Target, a protein-glutamate O-methyltransferase from Eubacteriales: MRLPEGARLIRFTNEEFTQLITYMSGQYGIDLSKKKILAECRMNGELEKRGNISMGEYMRQMEMDRTKQLESILLNRLTTNYTYFMREPKHFDFLREKILPNIKPEWGRISYQIWCAGCSSGEECYTLAMLLQDYKDQGGWLPSFSIVGTDISEQALAVAQKGRYPVRELENIPALWQQKYLSMDEAGTSFDIGRAIREKVRFQRMNLLKPSVGLGQYDLVLCRNVMIYFNEESRKKLIEKLYRALKPGGYLFVGHTELLPRNHELFEYVCPAVYRK

Starting design, a 66-residue minibinder: DPIEPFRSPEDLLRFIRRHGANSAFLQELIQALEQGEDDDDEDLFFSGADFVNRLVRRARRAARRR

Here is the predicted structure of the unmutated complex.
């Protein structure tokens, strides 16, 4: 089999790429300046679908589009990260082995509240919910818990809210959790997150750079594989908001490629990609 | 339609080299993957794999129409 040569591959001119990165940085604080190949890969389908138009023509049509649908599509394509169940499993090991056993009933804790900042299509949120429910099912003490997943991508959130995934995503889910928490469709091509797990999770659209969260509300915040796309100024603002969102003694998980700046003074380093307020 | 199950950047690189060597874009994708810019960043691998799978599906559909 031979892959098509570049006659059908829509590349960005330097001018078009400059226009795109200026727009994304100005509107959303997102720095794509070193990600041309990534952006070309992600936009190719939309440009082809619209008659093999250029990125420049897409941007021109978007500026004229009063419905803002083209802007929403652009945002969704360029900000939705691929993810999967059990991504970066050392975080879940740390949660189960180091965090959950130290939660004690004697201090009147009412609920354990988690925020997944940049939750994409929801796999992270549902992984957490299954982990927490499994911990309780195996006799671990945990108060009630709730998880809120936020993302700016309406398309990603629609997938997350539906809670249905193709069977290839089962690969990373423990077999016992598959039996206890998931249900297969009749054709065996997709599965649904079970009601007991879905009830623990809600999803909300949010731009992480805008004011949106209450002070000291969360016991655990995850902001994984998101900060690498923000410019330095936006990243600093985000780190401050994550800090303010956490209860004293609460934990922050970041992606293992997203260590906080060495000169920040807000969080205590616990171990790689794990911080504490 | 079936997708190619790329399991690693090396798996994707091997497939591209075998099936698409003359595309300037695919050569740039190869270079970006080989340099492992931010070795722990999975996004380029997943985006590249998805793009290559779109090309594969198109090639298969074109072959079936003949």
């Amino acid at each position: 089999m031979r892959l098509p040569e570049g006659a059908r591959l829509i590349r960005f001119t330097n001018e078009e790429f400059t226009q795109l990165i200026t727009y994304m940085s100005g509107q959303y604080g997102i720095d794509l300046s070193k990600k041309k190949i990534l952006a070309e890969c992600r936009m190719n389908g939309e440009l082809e679908k619209r008659g093999n138009i250029s990125m420049g023509e897409y941007m021109r049509q978007m500026e004229m589009d009063r419905t803002k649908q083209l802007e929403s599509i652009l945002l969704n394509r360029l900000t939705t990260n691929y993810t999967y169940f059990m991504r970066e499993p050392k975080h879940f090991d740390f949660l189960r082995e180091k965090i959950l056993p130290n939660i004690k009933p004697e201090w009147g804790r009412i609920s354990y509240q988690i925020w997944c900042a940049g939750c994409s299509s929801g796999e992270e949120c549902y992984t957490l919910a299954m982990l927490l429910q499994d911990y309780k099912d195996q006799g671990g003490w945990l108060p009630s818990f709730s998880i809120v997943g936020t993302d700016i991508s309406e398309q990603a959130l629609a997938v997350a809210q539906k809670g249905r995934y193709p069977v290839r995503e089962l690969e990373n889910i423990p077999a016992l959790w598959q039996q206890k928490y998931l249900s297969m469709d009749e054709a065996g091509t997709s599965f649904d997150i079970g009601r007991a797990i879905r009830e623990k999770v809600r999803f909300q659209r949010m731009n992480l750079l805008k004011p949106s969260v209450g002070l000291g509300q969360y016991d655990l915040v995850l902001c994984r594989n998101v900060m690498i796309y923000f410019n330095e100024e936006s990243r600093k603002k985000l780190i401050e908001k994550l800090y303010r969102a956490l209860k004293p003694g609460g934990y922050l998980f970041v992606g293992h490629t997203e260590l906080l700046p060495r000169n920040h003074e807000l969080f205590e380093y616990v171990c790689p990609a794990v911080y504490r307020k | 339609d079936p997708i190619e199950p790329f399991r690693s950047p090396e798996d994707l690189l091997r497939f591209i080299r075998r099936h698409g060597a003359n595309s300037a874009f695919l050569q740039e994708l190869i270079q970006a993957l080989e340099q492992g810019e931010d070795d722990d960043d999975e996004d380029l691998f997943f985006s590249g794999a998805d793009f290559v799978n779109r090309l594969v599906r198109r090639a298969r559909r074109a072959a079936r129409r003949r």

The site on the target includes its N-terminal loop from M1 to R11, a helical stretch from I37 to K49, and a patch around R77, Y82, Y84, R87 and Y229. Every structure and binding effect here comes from computation, not measurement. Each mutant is built on and compared with the reference, the best design so far.

## Mutant 1

Problem: Binder L29 grazes target I37, and binder D50 grazes target Y82. Is L29P with D50N predicted to bind more strongly, more weakly or the same?

Solution: Much more weakly, and the binder can no longer be placed reliably. Proline may disrupt helix 2, though the charge lost at position 50 could also matter.

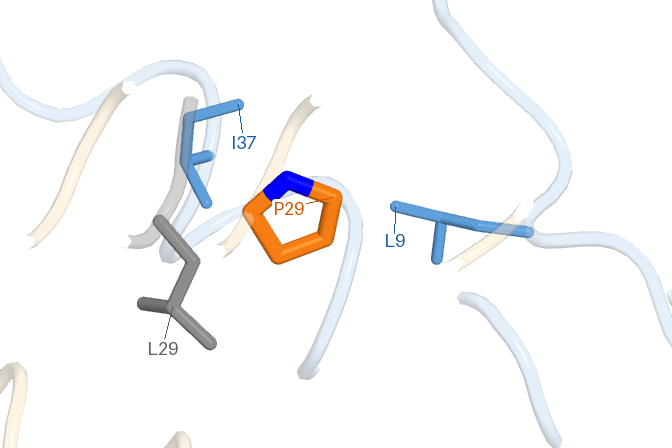
L29P near target L9 and I37, with the old side chain gray, the new one orange and target residues blue. Throughout, dashed lines are the polar contacts of just the one model drawn; the discussion ignores those that don't recur across predictions.

## Mutant 2

Problem: Binder E42 hydrogen-bonds to target Y84 and pairs with R87, while binder F51 rests against target L9, C41 and N44. How does E42D with F51Q look for binding?

Solution: Very poor in the prediction, with no dependable bound structure. Polar glutamine plausibly suits the ring's largely nonpolar surroundings badly, but this mutant cannot separate the two substitutions.

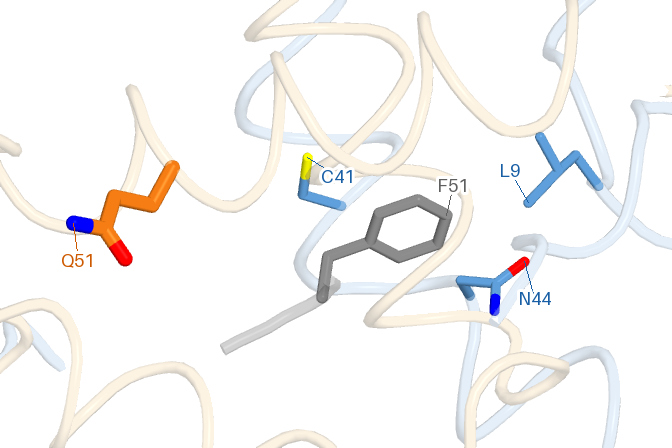
F51Q laid onto the earlier design's pose, with target L9, C41 and N44.

## Mutant 3

Problem: Binder R58 forms a salt bridge with target E48 and lies near target R8. Suppose R58K were introduced: what would happen to binding?

Solution: It is predicted to improve, and this mutant becomes the reference. Lysine keeps the bridge to E48 without crowding R8, which probably relieves repulsion between positive charges.

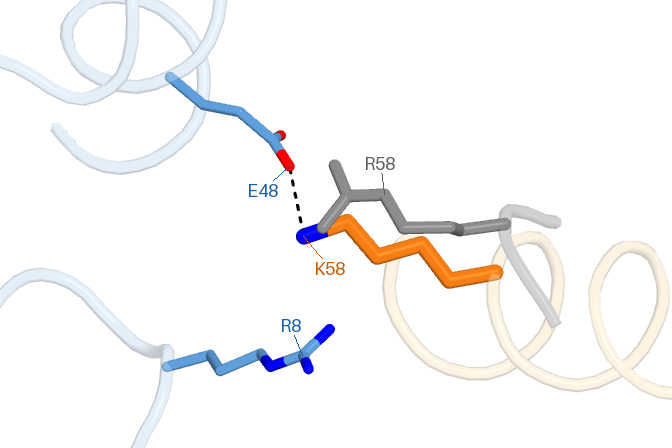
R58K with target R8 and E48.

## Mutant 4

Problem: Binder F25, in helix 2, nestles among target L9, R11, I37, E40 and C41. Does F25Y help or hurt?

Solution: It hurts predicted binding. Tyrosine loses I37 and E40, and binder L26 parts from target L3. The added hydroxyl may fit this pocket poorly and shift the helix.

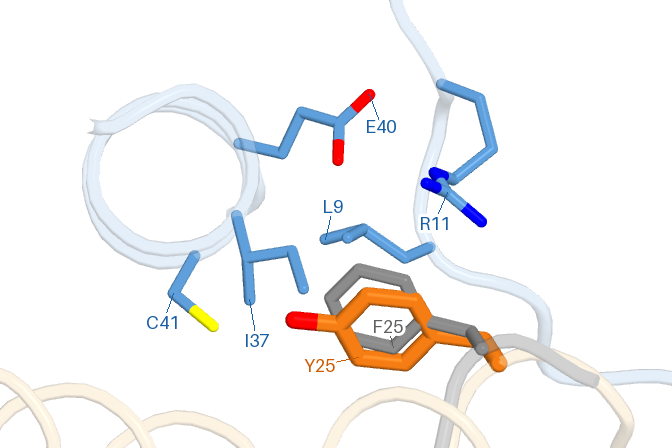
F25Y with target L9, R11, I37, E40 and C41.

## Mutant 5

Problem: Binder E4, in a loop, brushes target M1, and binder L26 leans on target L3. Can E4L with L26A be regarded as beneficial?

Solution: No, it is predicted to be highly detrimental. Neither new residue holds a lasting contact with the target. Removing leucine's nonpolar bulk beside L3 is a plausible cause, though E4L may contribute.

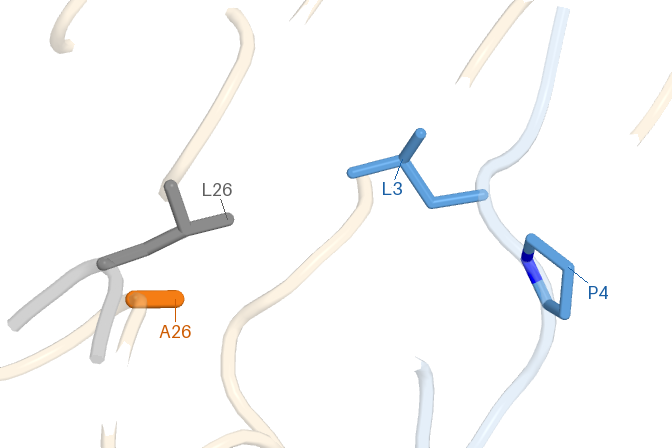
L26A with target L3 and P4.

## Mutant 6

Problem: Binder D38, in a loop, has no regular partner, and binder L44 touches target L38. Where does D38Y with L44A belong: stronger, weaker or unchanged?

Solution: Essentially unchanged in the prediction, so the reference stays. The tyrosine reaches target K35 and L38, and alanine still meets L38. A gain from the ring might offset a loss from the smaller side chain, or both may matter little.

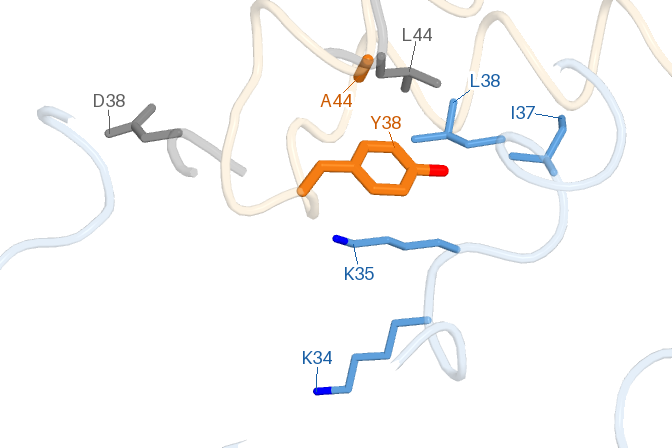
D38Y and L44A, with the old binder laid onto the new pose, beside target K34, K35, I37 and L38.

## Mutant 7

Problem: Binder E42 engages target Y84 and R87, and binder F46 lies against target Y82 and Y84. What is the outlook for E42D with F46Q?

Solution: Unremarkable, with computed binding about the same, and neither is kept. Aspartate only skims Y82, Y84 and R87, while glutamine retains Y82. This patch seems forgiving, which points toward F51Q as the trouble in mutant 2.

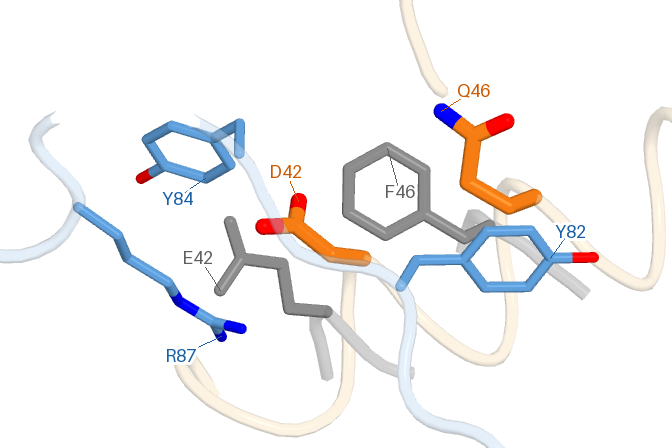
E42D and F46Q with target Y82, Y84 and R87.

## Mutant 8

Problem: Binder G48, in helix 3, scarcely reaches target C41. What would G48F do to binding?

Solution: Probably very little, according to the model, and the reference stands. The ring settles against target I37, L38 and C41. These contacts do not explain why no benefit follows.

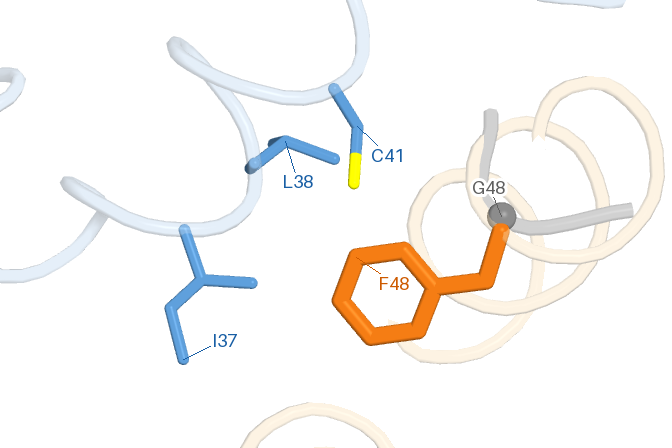
G48F with target I37, L38 and C41.

## Mutant 9

Problem: Binder R54 lightly touches target N44, G45 and E48 in the reference. Is R54W a help or a hindrance?

Solution: A severe hindrance to predicted binding, leaving no trustworthy pose. Tryptophan removes a positive charge near E48, and its rigid bulk may be hard to fit against the target helix.

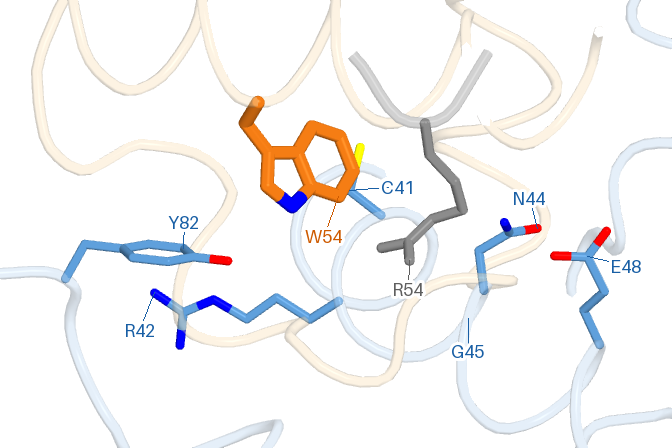
R54W laid onto the earlier design's pose, with target C41, R42, N44, G45, E48 and Y82.

## Mutant 10

Problem: Binder L26 sits against target L3. Does L26V benefit engagement of the target?

Solution: No, predicted binding falls sharply and the placement becomes uncertain. Valine is shorter and less comfortable in a helix. Together with the alanine in mutant 5, this suggests that the position needs leucine's size and shape.

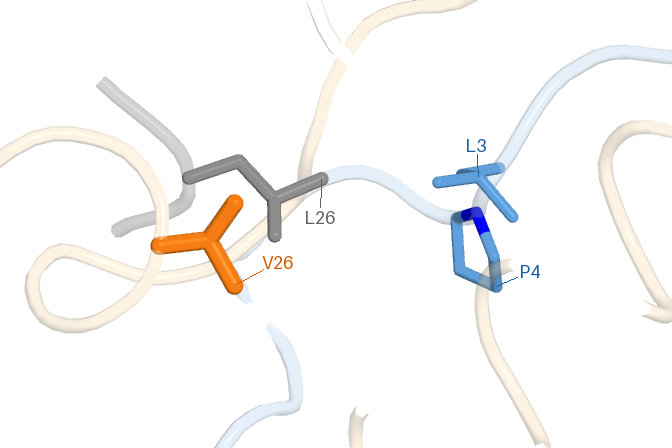
L26V laid onto the earlier design's pose, with target L3 and P4.

## Mutant 11

Problem: Binder E28 forms a salt bridge with target R11, and binder D50 now hydrogen-bonds to target Y82. Does E28D with D50E give a stronger binder, a weaker one or no change?

Solution: A stronger binder by prediction, and the new reference. D28 keeps the bridge to R11, while the longer E50 retains Y82 and adds a bridge to target R77. Binder L29 also meets target C41, though binder F25 loses I37. The new charge pair may explain the gain, but neither substitution is tested alone.

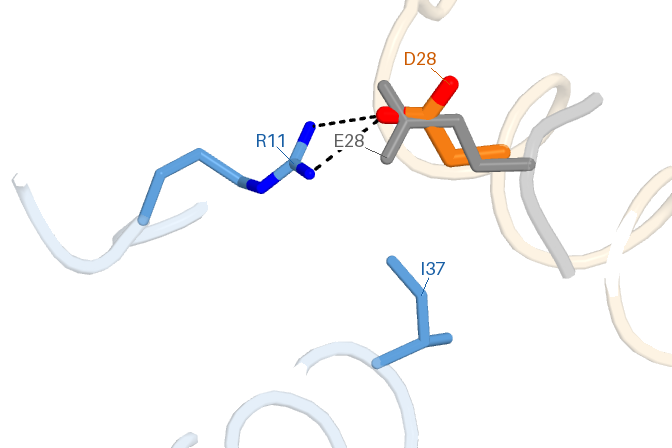
E28D with target R11 and I37.

## Mutant 12

Problem: Binder F25 contacts target L9, R11, E40 and C41, and binder E42 bonds with target Y84 and R87. How promising is F25T with E42R?

Solution: Not at all, as modelled binding deteriorates greatly. Threonine keeps only L9, and the new arginine finds no stable partner. An underfilled pocket and a positive charge facing R87 could both be responsible.

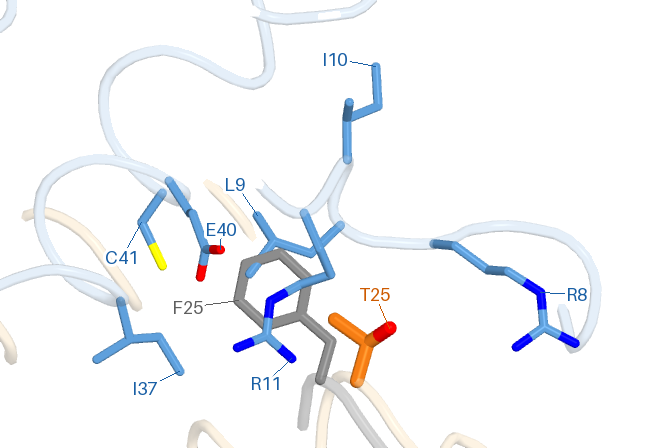
F25T with target R8, L9, I10, R11, I37, E40 and C41.

## Mutant 13

Problem: Binder F25 occupies the pocket by target L9 and C41, and binder V56 touches target M1. If F25M and V56T were introduced, how would binding respond?

Solution: It is expected to weaken. Methionine retains the ring's partners and adds I37, and threonine still touches M1, so lost contacts are not the explanation. A flexible chain may fill the pocket less well than a flat ring, or the more polar threonine may carry a cost.

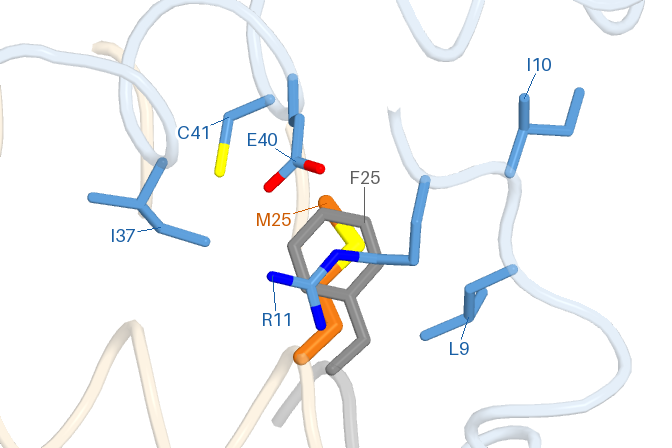
F25M with target L9, I10, R11, I37, E40 and C41.

## Mutant 14

Problem: Binder D28 pairs with target R11. Binder R54 now hydrogen-bonds to target N44, lies over G45 and pairs with E48. Does D28P with R54N help or hurt?

Solution: It hurts, in the model. Proline touches R11 without a salt bridge, asparagine disengages, and binder F25 slides from R11, E40 and C41 toward target A7 and R8. The lost charges and a distorted helix 2 are plausible causes.

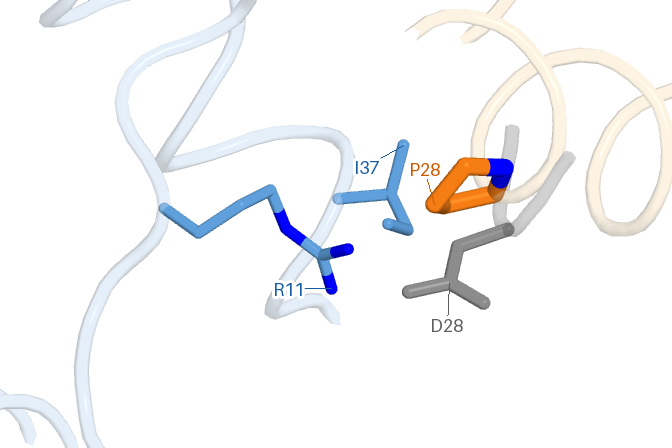
D28P with target R11 and I37.

## Mutant 15

Problem: Binder H19 touches target M1, hydrogen-bonds to its backbone, and shares a backbone hydrogen bond with target L3. Binder F46 rests on target Y82. Can H19F with F46H be counted as beneficial?

Solution: Yes, predicted binding improves, and both are kept. F19 gives up the bond to M1 but keeps the one to L3 and spreads across M1, R2 and L3. H46 stays on Y82. Better nonpolar cover of the target's N-terminus may be the reason, although the credit cannot be divided.

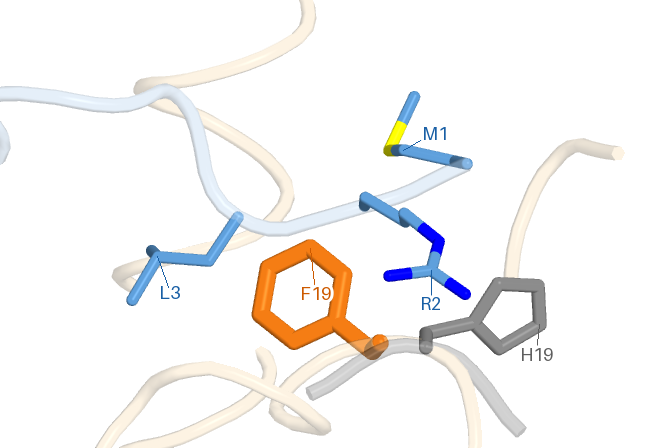
H19F with target M1, R2 and L3.

## The resulting design

Mutant 15 is the best overall, carrying H19F, E28D, F46H, D50E and R58K. It has a confidently modelled interface and is predicted to bind far better than the starting design.

Final sequence: DPIEPFRSPEDLLRFIRRFGANSAFLQDLIQALEQGEDDDDEDLFHSGAEFVNRLVRKARRAARRR

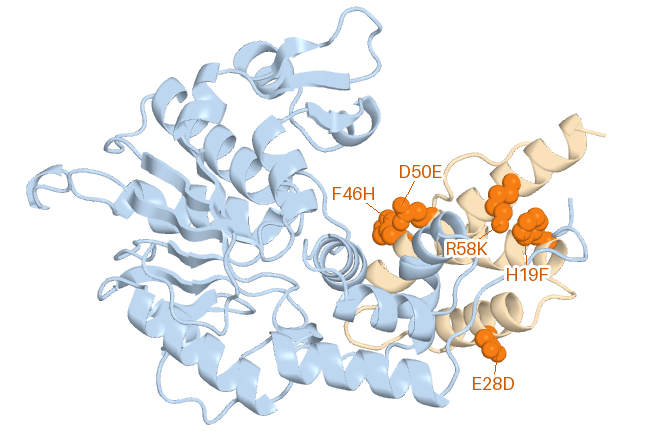
The whole final complex, with the target pale blue, the binder pale orange and side chains that differ from the start as orange spheres.

## What the target wants

The predictions favor a nonpolar center: binder F25 in the pocket by target L9, I37 and C41, binder F51 against target C41 and N44, and binder F19 along the target's N-terminus. Leucine is preferred at binder position 26, although it is not a direct contact in the final model.

Around this center they favor complementary charges: binder D28 at target R11, binder E50 at target R77, and binder R54 and K58 at target E48. Binder positions 42 and 46 appear more tolerant, and added rings at 38 and 48 bring no clear predicted gain.

The predictions argue against replacing F25, shrinking L26 or giving up R54. With less certainty, because these come only in paired substitutions, they also disfavor proline in helix 2, a polar residue at 51 and a positive charge at 42.